Mutations at the helical face of a chorismate mutase domain: minibinder notes

Target, chorismate mutase domain-containing protein (unclassified Candidatus Gracilibacteria): MKNLKNLREKIDEIDFLIIELLSERFDVVKEIGDVKKQNGVENPFDEKRWKEVLERNAKKAEEIGISKDFVEKIWEEIHKESLKIEK
Starting binder, a 94-residue minibinder: SESERFFRGLIGELERLLAAARAGELDYDETLAILWPITATERQQLKARRRRVMASPSLSPAEKDRRLAQIRADSARHTELARIYLPRFREATQ

Co-folded model of the target and the binder:
Amino acid sequence: MKNLKNLREKIDEIDFLIIELLSERFDVVKEIGDVKKQNGVENPFDEKRWKEVLERNAKKAEEIGISKDFVEKIWEEIHKESLKIEK
Amino acid sequence: SESERFFRGLIGELERLLAAARAGELDYDETLAILWPITATERQQLKARRRRVMASPSLSPAEKDRRLAQIRADSARHTELARIYLPRFREATQ
């Protein structure tokens, strides 16, 4: 019980940090969207950039023992939200 | 500076909360319930600063770039403070 409670609290701590990093990441995404608007870019989606990011992150995940397919799904959801923020 | 004022306030609140947790006045869940609104407010203030810089008609592009770089550094510092303080809250409430 004590060890399980401690581990659950550590997970909560990690989840908080994940949310904070996502917030920081989305702030940068908003800045990118504003720059694109200032430069007259109509379509925020950059397929080449997206595929580079996805491939690099999935490769890193695999190298450190995290499922490649799992990380790809996570970054797909992050990308969907990022496109909304850039708009 | 805006950055020093921003983080002085945040650190002061974090230290007061930590002291209460160490004194046994709060358990972990109570500590988090107070902490989340504090950090959310500080994060919202960073976002508001960014909006004002981007919307400013009087800042040159170079001045906007410099201020945005400082805001990004402050955002990263907010994250780093969370990394530093969360284990301390957990330890204080064991």

The binder lies against a helical face of the target. This face is mostly acidic (E9, D12, E13, E20, E24, D27, E31, D34), with a nonpolar patch at F16, L17 and L21 and two lysines, K10 and K30, among the acids. The binder meets it with helices 2 and 3. In the starting model, binder L86, W36 and A82 cover the patch, while arginines and a lysine pair with the acids.

Both the structures and the effects on binding are computed estimates; no experiment has tested them. Each mutant is built on the incumbent, the best design so far, and replaces it only by ranking clearly higher. Otherwise its mutations are dropped.

1. This mutant carries R43->F and Q94->E. In the incumbent, binder R43 on helix 2 forms a salt bridge with target E20, and Q94, in the tail, only grazes N6. The mutant ranks lower. Its modeled pose is too uncertain to read new contacts from, but phenylalanine has no charge to offer E20, which probably hurts.

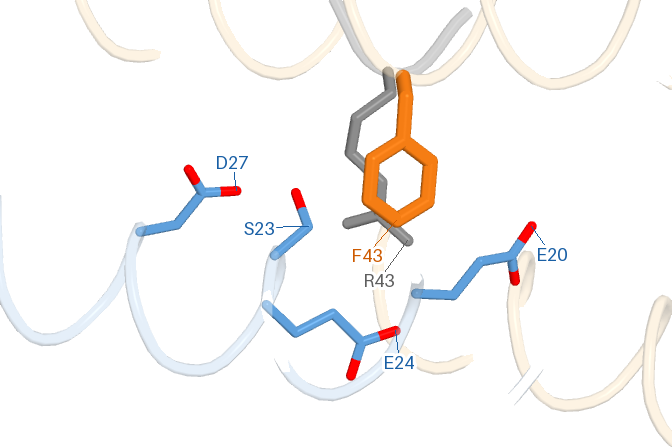
Binder R43->F beside target E20, S23, E24 and D27, with the old side chain gray, the new one orange and the target's residues blue. Dashes in these pictures mark polar contacts in a single prediction; a bond that most other predictions lack is treated as absent in the text.

2. The mutations are R50->L, L86->F and Q94->T. R50, on helix 2, touches K30 and E31, hydrogen-bonds to the backbone of K30 and forms a salt bridge with D34. L86, on helix 3, covers E13, F16 and L17, and Q94 brushes N6. Computed binding goes down. No reliable pose shows what replaces these contacts; a likely cost is the charge R50 offered D34.

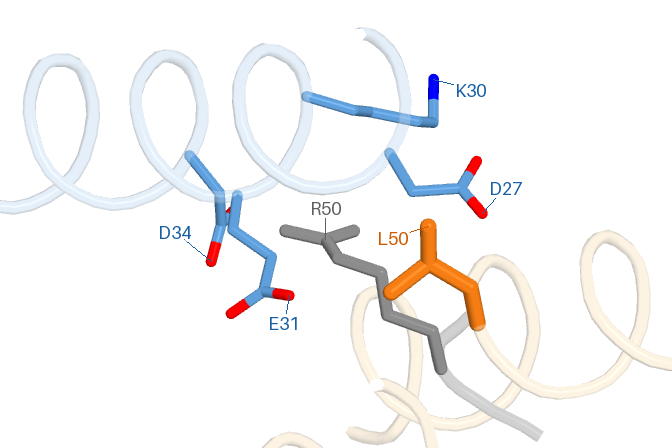
Binder R50->L with target D27, K30, E31 and D34.

3. Here W36->M, S75->Y and R90->Y come together. W36 rests against F16, and S75 makes slight contact with E24 and D27. R90 lies along E9 and pairs with E13, though K10, of the same charge, is near. The mutant is inferior by the score. The model doesn't place it dependably; tyrosine's lack of positive charge at 90 may be part of the reason.

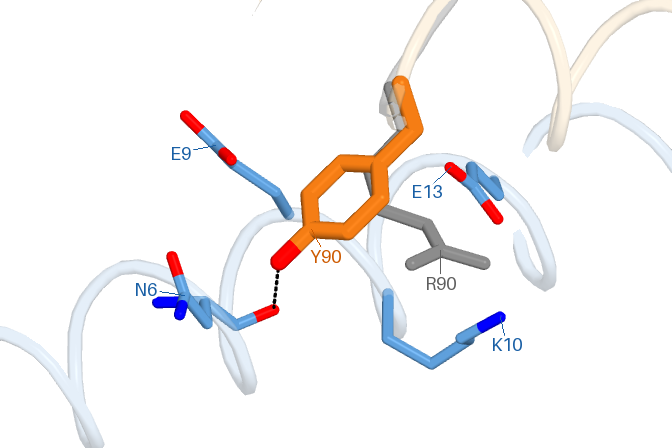
Binder R90->Y with target N6, E9, K10 and E13.

4. Both mutations are on helix 3: T79->R and L86->K. T79 sits against L21 and hydrogen-bonds to E24, while L86 covers the F16 and L17 patch and E13. This mutant is predicted to weaken binding. Its contacts can't be trusted, but a charged lysine is probably a poor substitute for leucine beside F16 and L17.

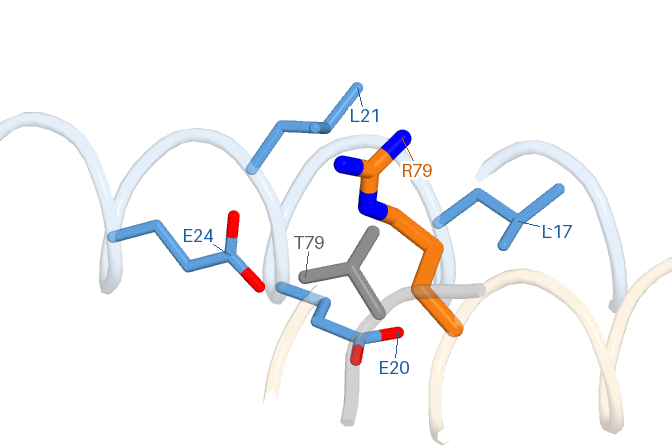
Binder T79->R with target L17, E20, L21 and E24.

5. L86->K appears again, now with A76->F. A76 has only a passing contact with E24; L86 is still the residue over E13, F16 and L17. The result is a predicted loss. The pose is again unreliable, and the same mismatch between lysine's charge and the nonpolar patch may apply, though the bulk added at 76 could also matter.

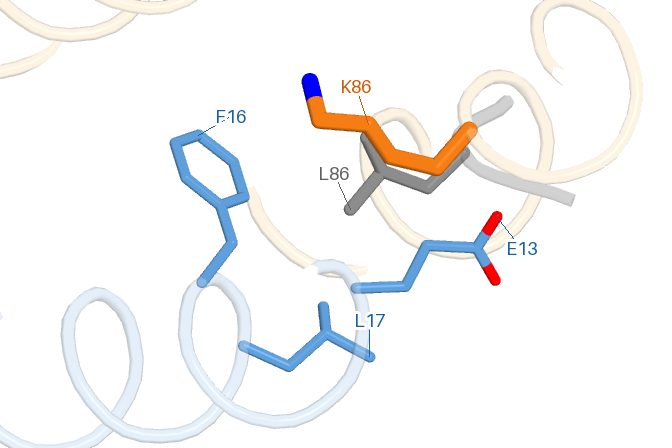
Binder L86->K with target E13, F16 and L17.

6. L86->A and P87->N change neighbors on helix 3. L86 has the contacts just described, and P87 rests on E13. The mutant ranks lower than the incumbent. Without a dependable pose the cause stays open, but alanine is much smaller than leucine and probably leaves F16 and L17 less covered.

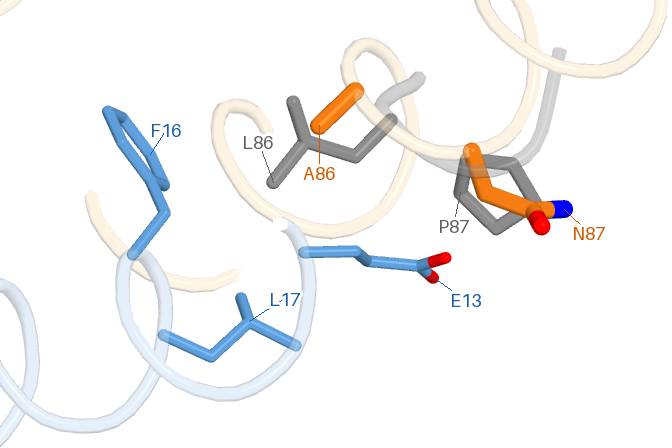
Binder L86->A and P87->N with target E13, F16 and L17, the mutant laid onto the earlier design's pose.

7. This mutant pairs L86->F with Q94->R. L86 touches E13, F16 and L17; Q94 makes marginal contact with N6. Computed binding is essentially level, so the incumbent stays. F86 keeps E13 and F16 but no longer reaches L17, and R94 still only skims N6. Phenylalanine is also nonpolar, which may be why little changes.

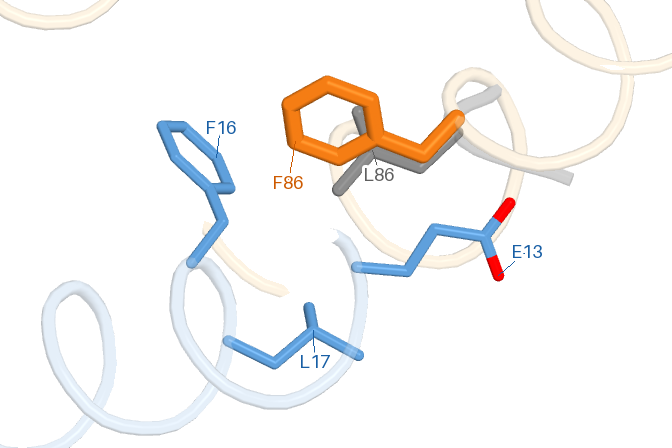
Binder L86->F with target E13, F16 and L17.

8. Three helix 2 residues change: Y28->W, W36->Y and M54->Y. Y28 lies on E9, W36 on F16 and M54 on D34. The mutant ranks far higher and becomes the incumbent. W28 now covers both E9 and D12 and hydrogen-bonds to D12; Y36 and Y54 keep their partners. L32 gains contact with D12, while A82 loses its hold on F16. Tryptophan's larger ring, with a polar NH, may help at 28, but the three mutations aren't separated.

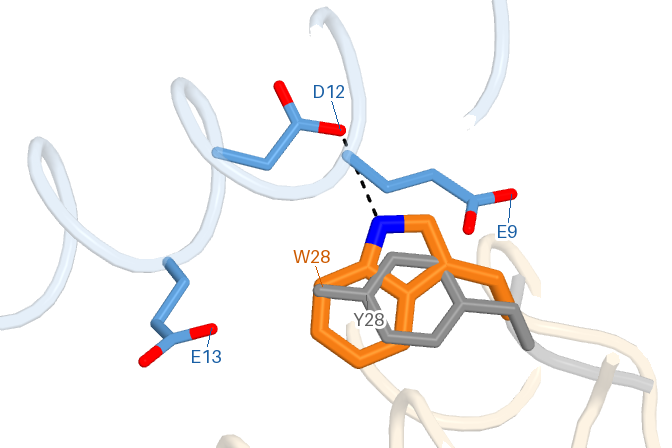
Binder Y28->W with target E9, D12 and E13.

9. Next come L32->F and K47->W, both on helix 2. L32 touches D12, and K47 forms a salt bridge with D27. The mutant is inferior by the score. F32 adds F16 to its contacts, and W47 spreads over F26, K30 and I85 with a hydrogen bond to D27. R43 picks up a salt bridge with D27, but L68 leaves E31. More contact doesn't help here, perhaps because tryptophan lacks the charge K47 offered D27.

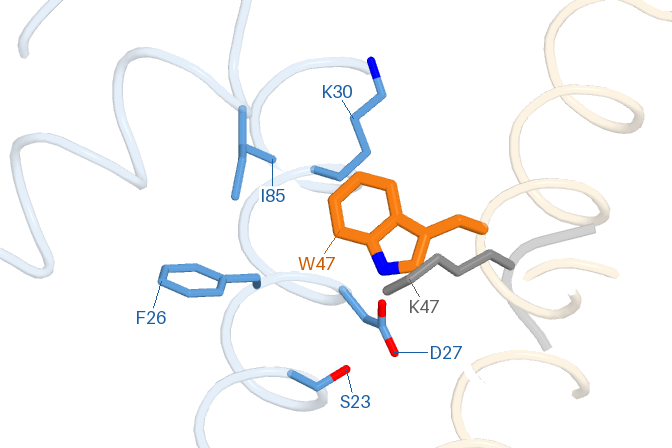
Binder K47->W with target S23, F26, D27, K30 and I85.

10. The mutations are W28->H and S75->A. W28 covers E9 and D12 and hydrogen-bonds to D12, whereas S75 scarcely meets E24 and D27. This one is predicted to weaken binding. H28 keeps E9 and the hydrogen bond but no longer lies against D12; A75 settles on E24. Histidine's smaller ring is a plausible reason.

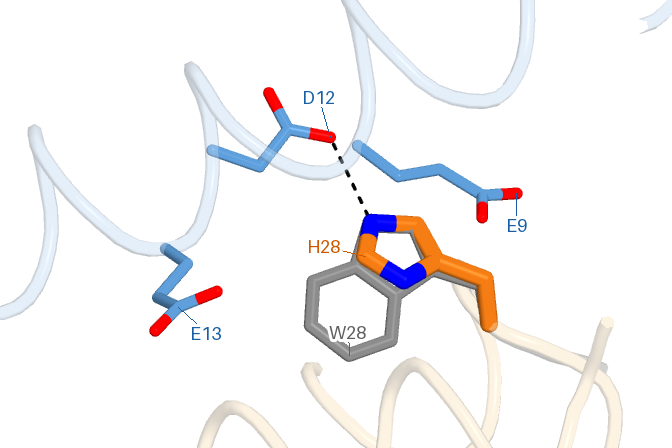
Binder W28->H with target E9, D12 and E13.

11. W28->Y is combined with K47->R. W28 holds E9 and D12, and K47 pairs with D27. Computed binding drops. R47 keeps the salt bridge, lies against D27 and adds a hydrogen bond to S23, but Y28 touches only E9, and L32 also lets go of D12. The lost contact with D12 probably outweighs what R47 gains.

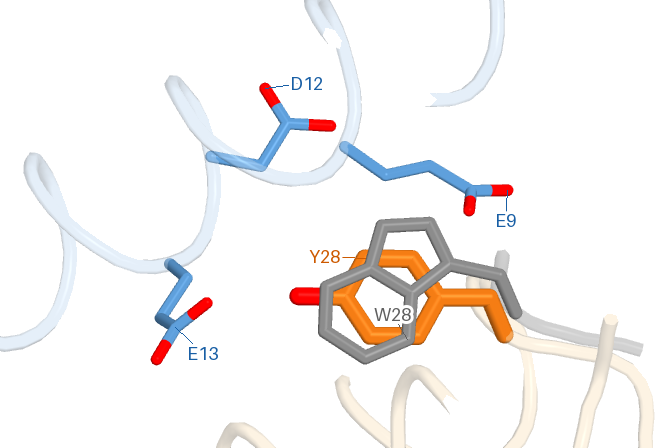
Binder W28->Y with target E9, D12 and E13.

12. Two neighbors on helix 3 change, S75->R and A76->G. Both make only faint contact, S75 with E24 and D27, A76 with E24. The mutant scores about even, and the incumbent stays. R75 now lies along E24 and D27, G76 is as marginal as before, and T39 gains a hydrogen bond to E20. The contacts don't show why these additions bring no gain.

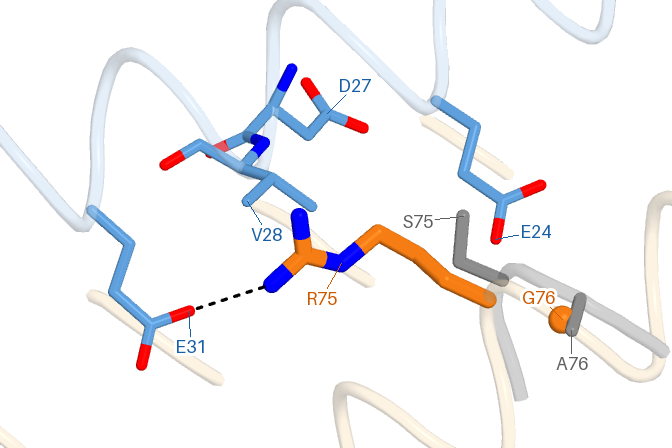
Binder S75->R and A76->G with target E24, D27, V28 and E31.

13. T79->M, A82->L and R90->H all fall on helix 3. T79 touches L21 and hydrogen-bonds to E24; A82 is just within reach of F16, L17 and E20; R90 lies on E9 and K10 and pairs with E13. There is no real change in rank, so the incumbent remains. M79 covers E20 and L21 without the hydrogen bond, L82 rests on F16 and E20, and H90 hydrogen-bonds to E9 but loses the salt bridge. Added nonpolar contact may offset lost polar contact.

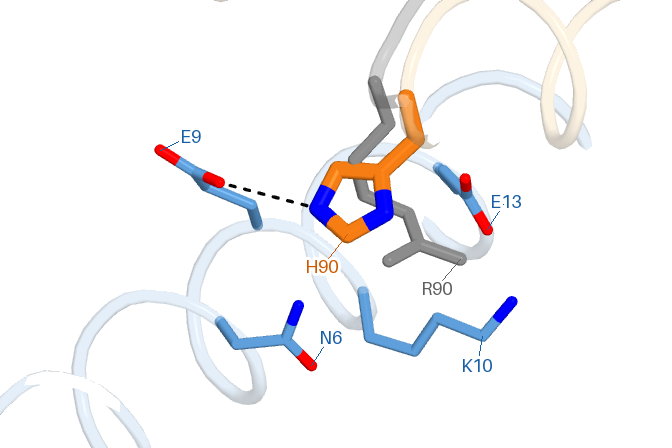
Binder R90->H with target N6, E9, K10 and E13.

14. W28->Y returns, this time with E42->K. W28 has its contacts with E9 and D12; E42 has no lasting contact with the target. The mutant ranks lower. Y28 rests on E9 alone, K42 still meets nothing, and L32 and P87 lose D12 and E13. The smaller tyrosine's missing contact with D12 is again the likeliest reason.

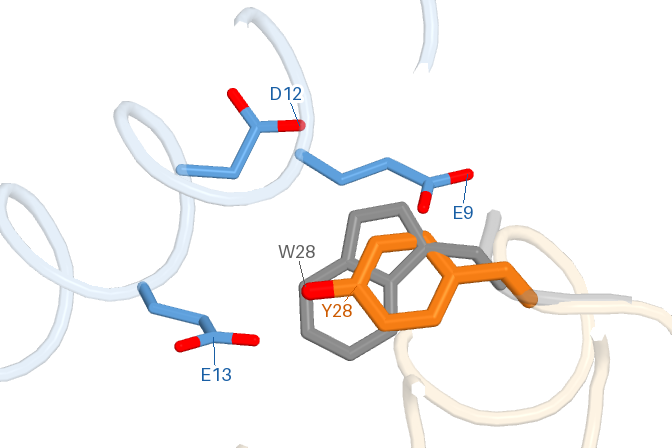
Binder W28->Y with target E9, D12 and E13.

15. This mutant has W28->Y, Y36->F and Y54->R. W28 spans E9 and D12, Y36 covers F16, and Y54 lies on D34. It ranks far lower. Y28 contacts E9 and hydrogen-bonds to its backbone but misses D12, while F36 still covers F16. R54 forms a salt bridge with D34 yet sits near K30, and L32 and L35 lose their contacts. Repulsion between R54 and K30 may add to the loss at 28.

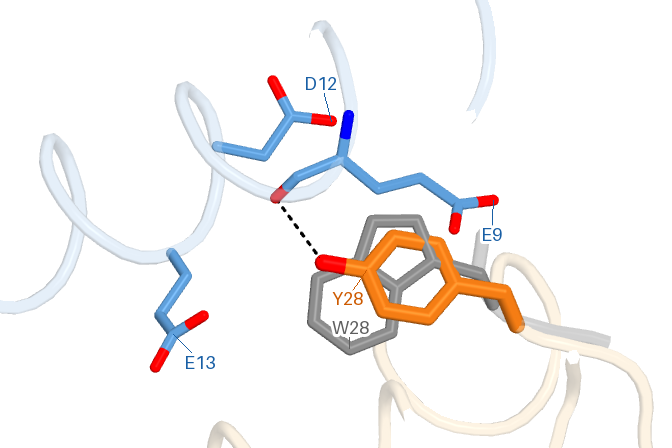
Binder W28->Y with target E9, D12 and E13.

16. W28->H is joined by R83->W on helix 3. W28 bridges E9 and D12, and R83 lightly touches L17. Binding is predicted to be much weaker. H28 keeps only E9, without any contact to D12, while W83 lies more fully on L17. The extra nonpolar contact evidently doesn't compensate in the model, though the two mutations can't be judged apart.

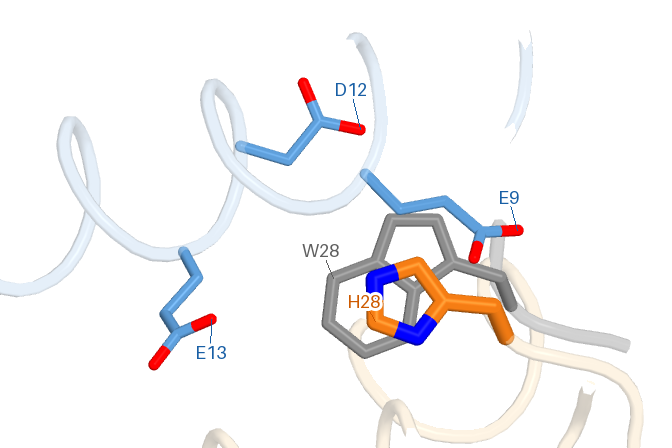
Binder W28->H with target E9, D12 and E13.

17. K47->R and S75->A are the mutations. K47 forms a salt bridge with D27, and S75 makes fleeting contact with E24 and D27. The mutant ranks higher and is the new incumbent. R47 keeps the salt bridge, lies against D27 and hydrogen-bonds to S23; A75 barely meets E24. Arginine's larger charged group, able to form several hydrogen bonds, probably suits this spot, though S75->A may contribute.

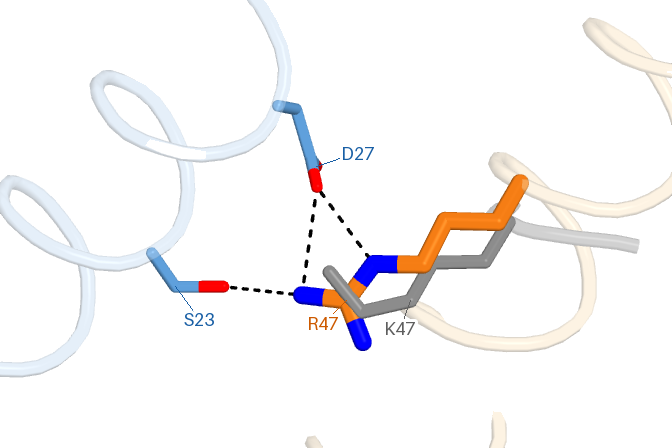
Binder K47->R with target S23 and D27.

18. Three arginines become lysines: R43->K, R47->K and R90->K. R43 pairs with E20 and hydrogen-bonds to its backbone, R47 holds S23 and D27, and R90 lies on E9 and K10 and pairs with E13. Computed binding falls sharply. K43 only brushes E20, S23 and E24, K47 has no steady partner, and K90 keeps E9 and gains a hydrogen bond to N6 but loses E13. The charge is unchanged, so lysine's smaller capacity for hydrogen bonds is a likely reason.

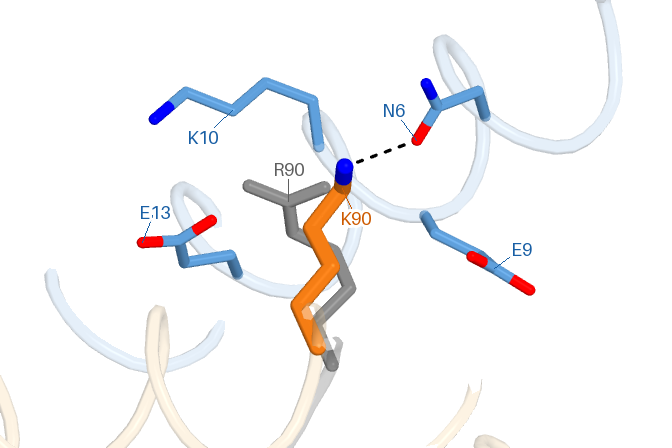
Binder R90->K with target N6, E9, K10 and E13.

19. The mutations are H78->L and E91->R, both on helix 3. H78 hydrogen-bonds to E20, and E91 has no lasting contact with the target. The mutant is superior by the score and becomes the incumbent. Neither L78 nor R91 holds a target residue steadily, while R43 now lies against E20 and A82 against F16. These small shifts don't clearly explain the gain.

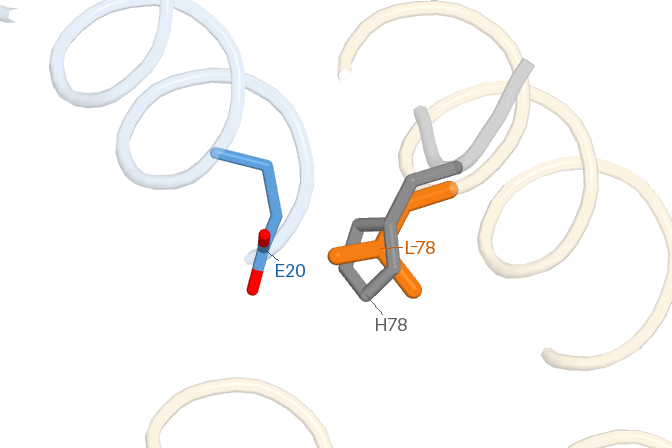
Binder H78->L with target E20.

The last incumbent is the best design overall. It carries Y28->W, W36->Y, K47->R, M54->Y, S75->A, H78->L and E91->R, and is predicted to bind far more strongly than the start.

Final binder: SESERFFRGLIGELERLLAAARAGELDWDETLAILYPITATERQQLRARRRRVYASPSLSPAEKDRRLAQIRADAARLTELARIYLPRFRRATQ

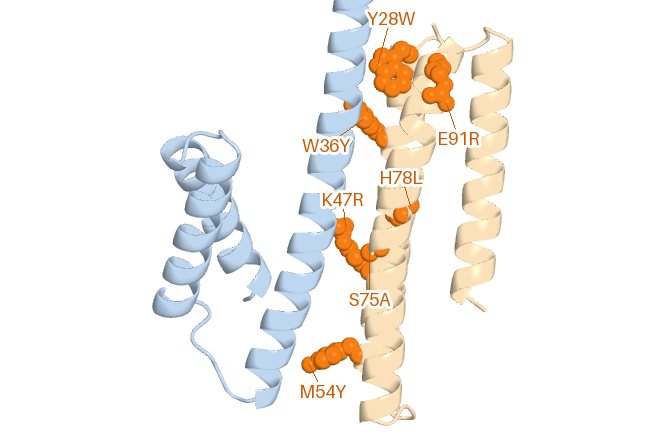
The whole final complex, with the target pale blue, the binder pale orange and the side chains that differ from the start shown as orange spheres.

What this target wants from a binder, as far as the predictions go, is positive charge for its acids and nonpolar cover for F16, L17 and L21. At 28, they favor tryptophan, which reaches both E9 and D12; every mutant with histidine or tyrosine in its place ranks lower, though always with another mutation present. At 43 and 47, they favor arginine, facing E20 and D27. Changing these two and R90 to lysine together costs a lot, so matching the charge alone seems insufficient. Position 90 may be more forgiving, since histidine there is about neutral in one combination. R50, facing D34, is best kept, on the evidence of one mixed mutant.

Over the patch, 86 calls for a nonpolar side chain of good size: leucine is the safe choice, phenylalanine gives mixed results, and lysine and alanine appear only in mutants that rank lower. An aromatic residue at 36 covers F16, and tyrosine at 54 accompanies the largest gain. At 75, alanine is in the final design and arginine is about neutral, while tyrosine appears only in a lower-ranked mutant. The things to avoid are lysine over the nonpolar patch, uncharged replacements for the arginines at 43 and 50, and trading contact with D12 for contact elsewhere. The benefit of the pair at 78 and 91 remains unexplained.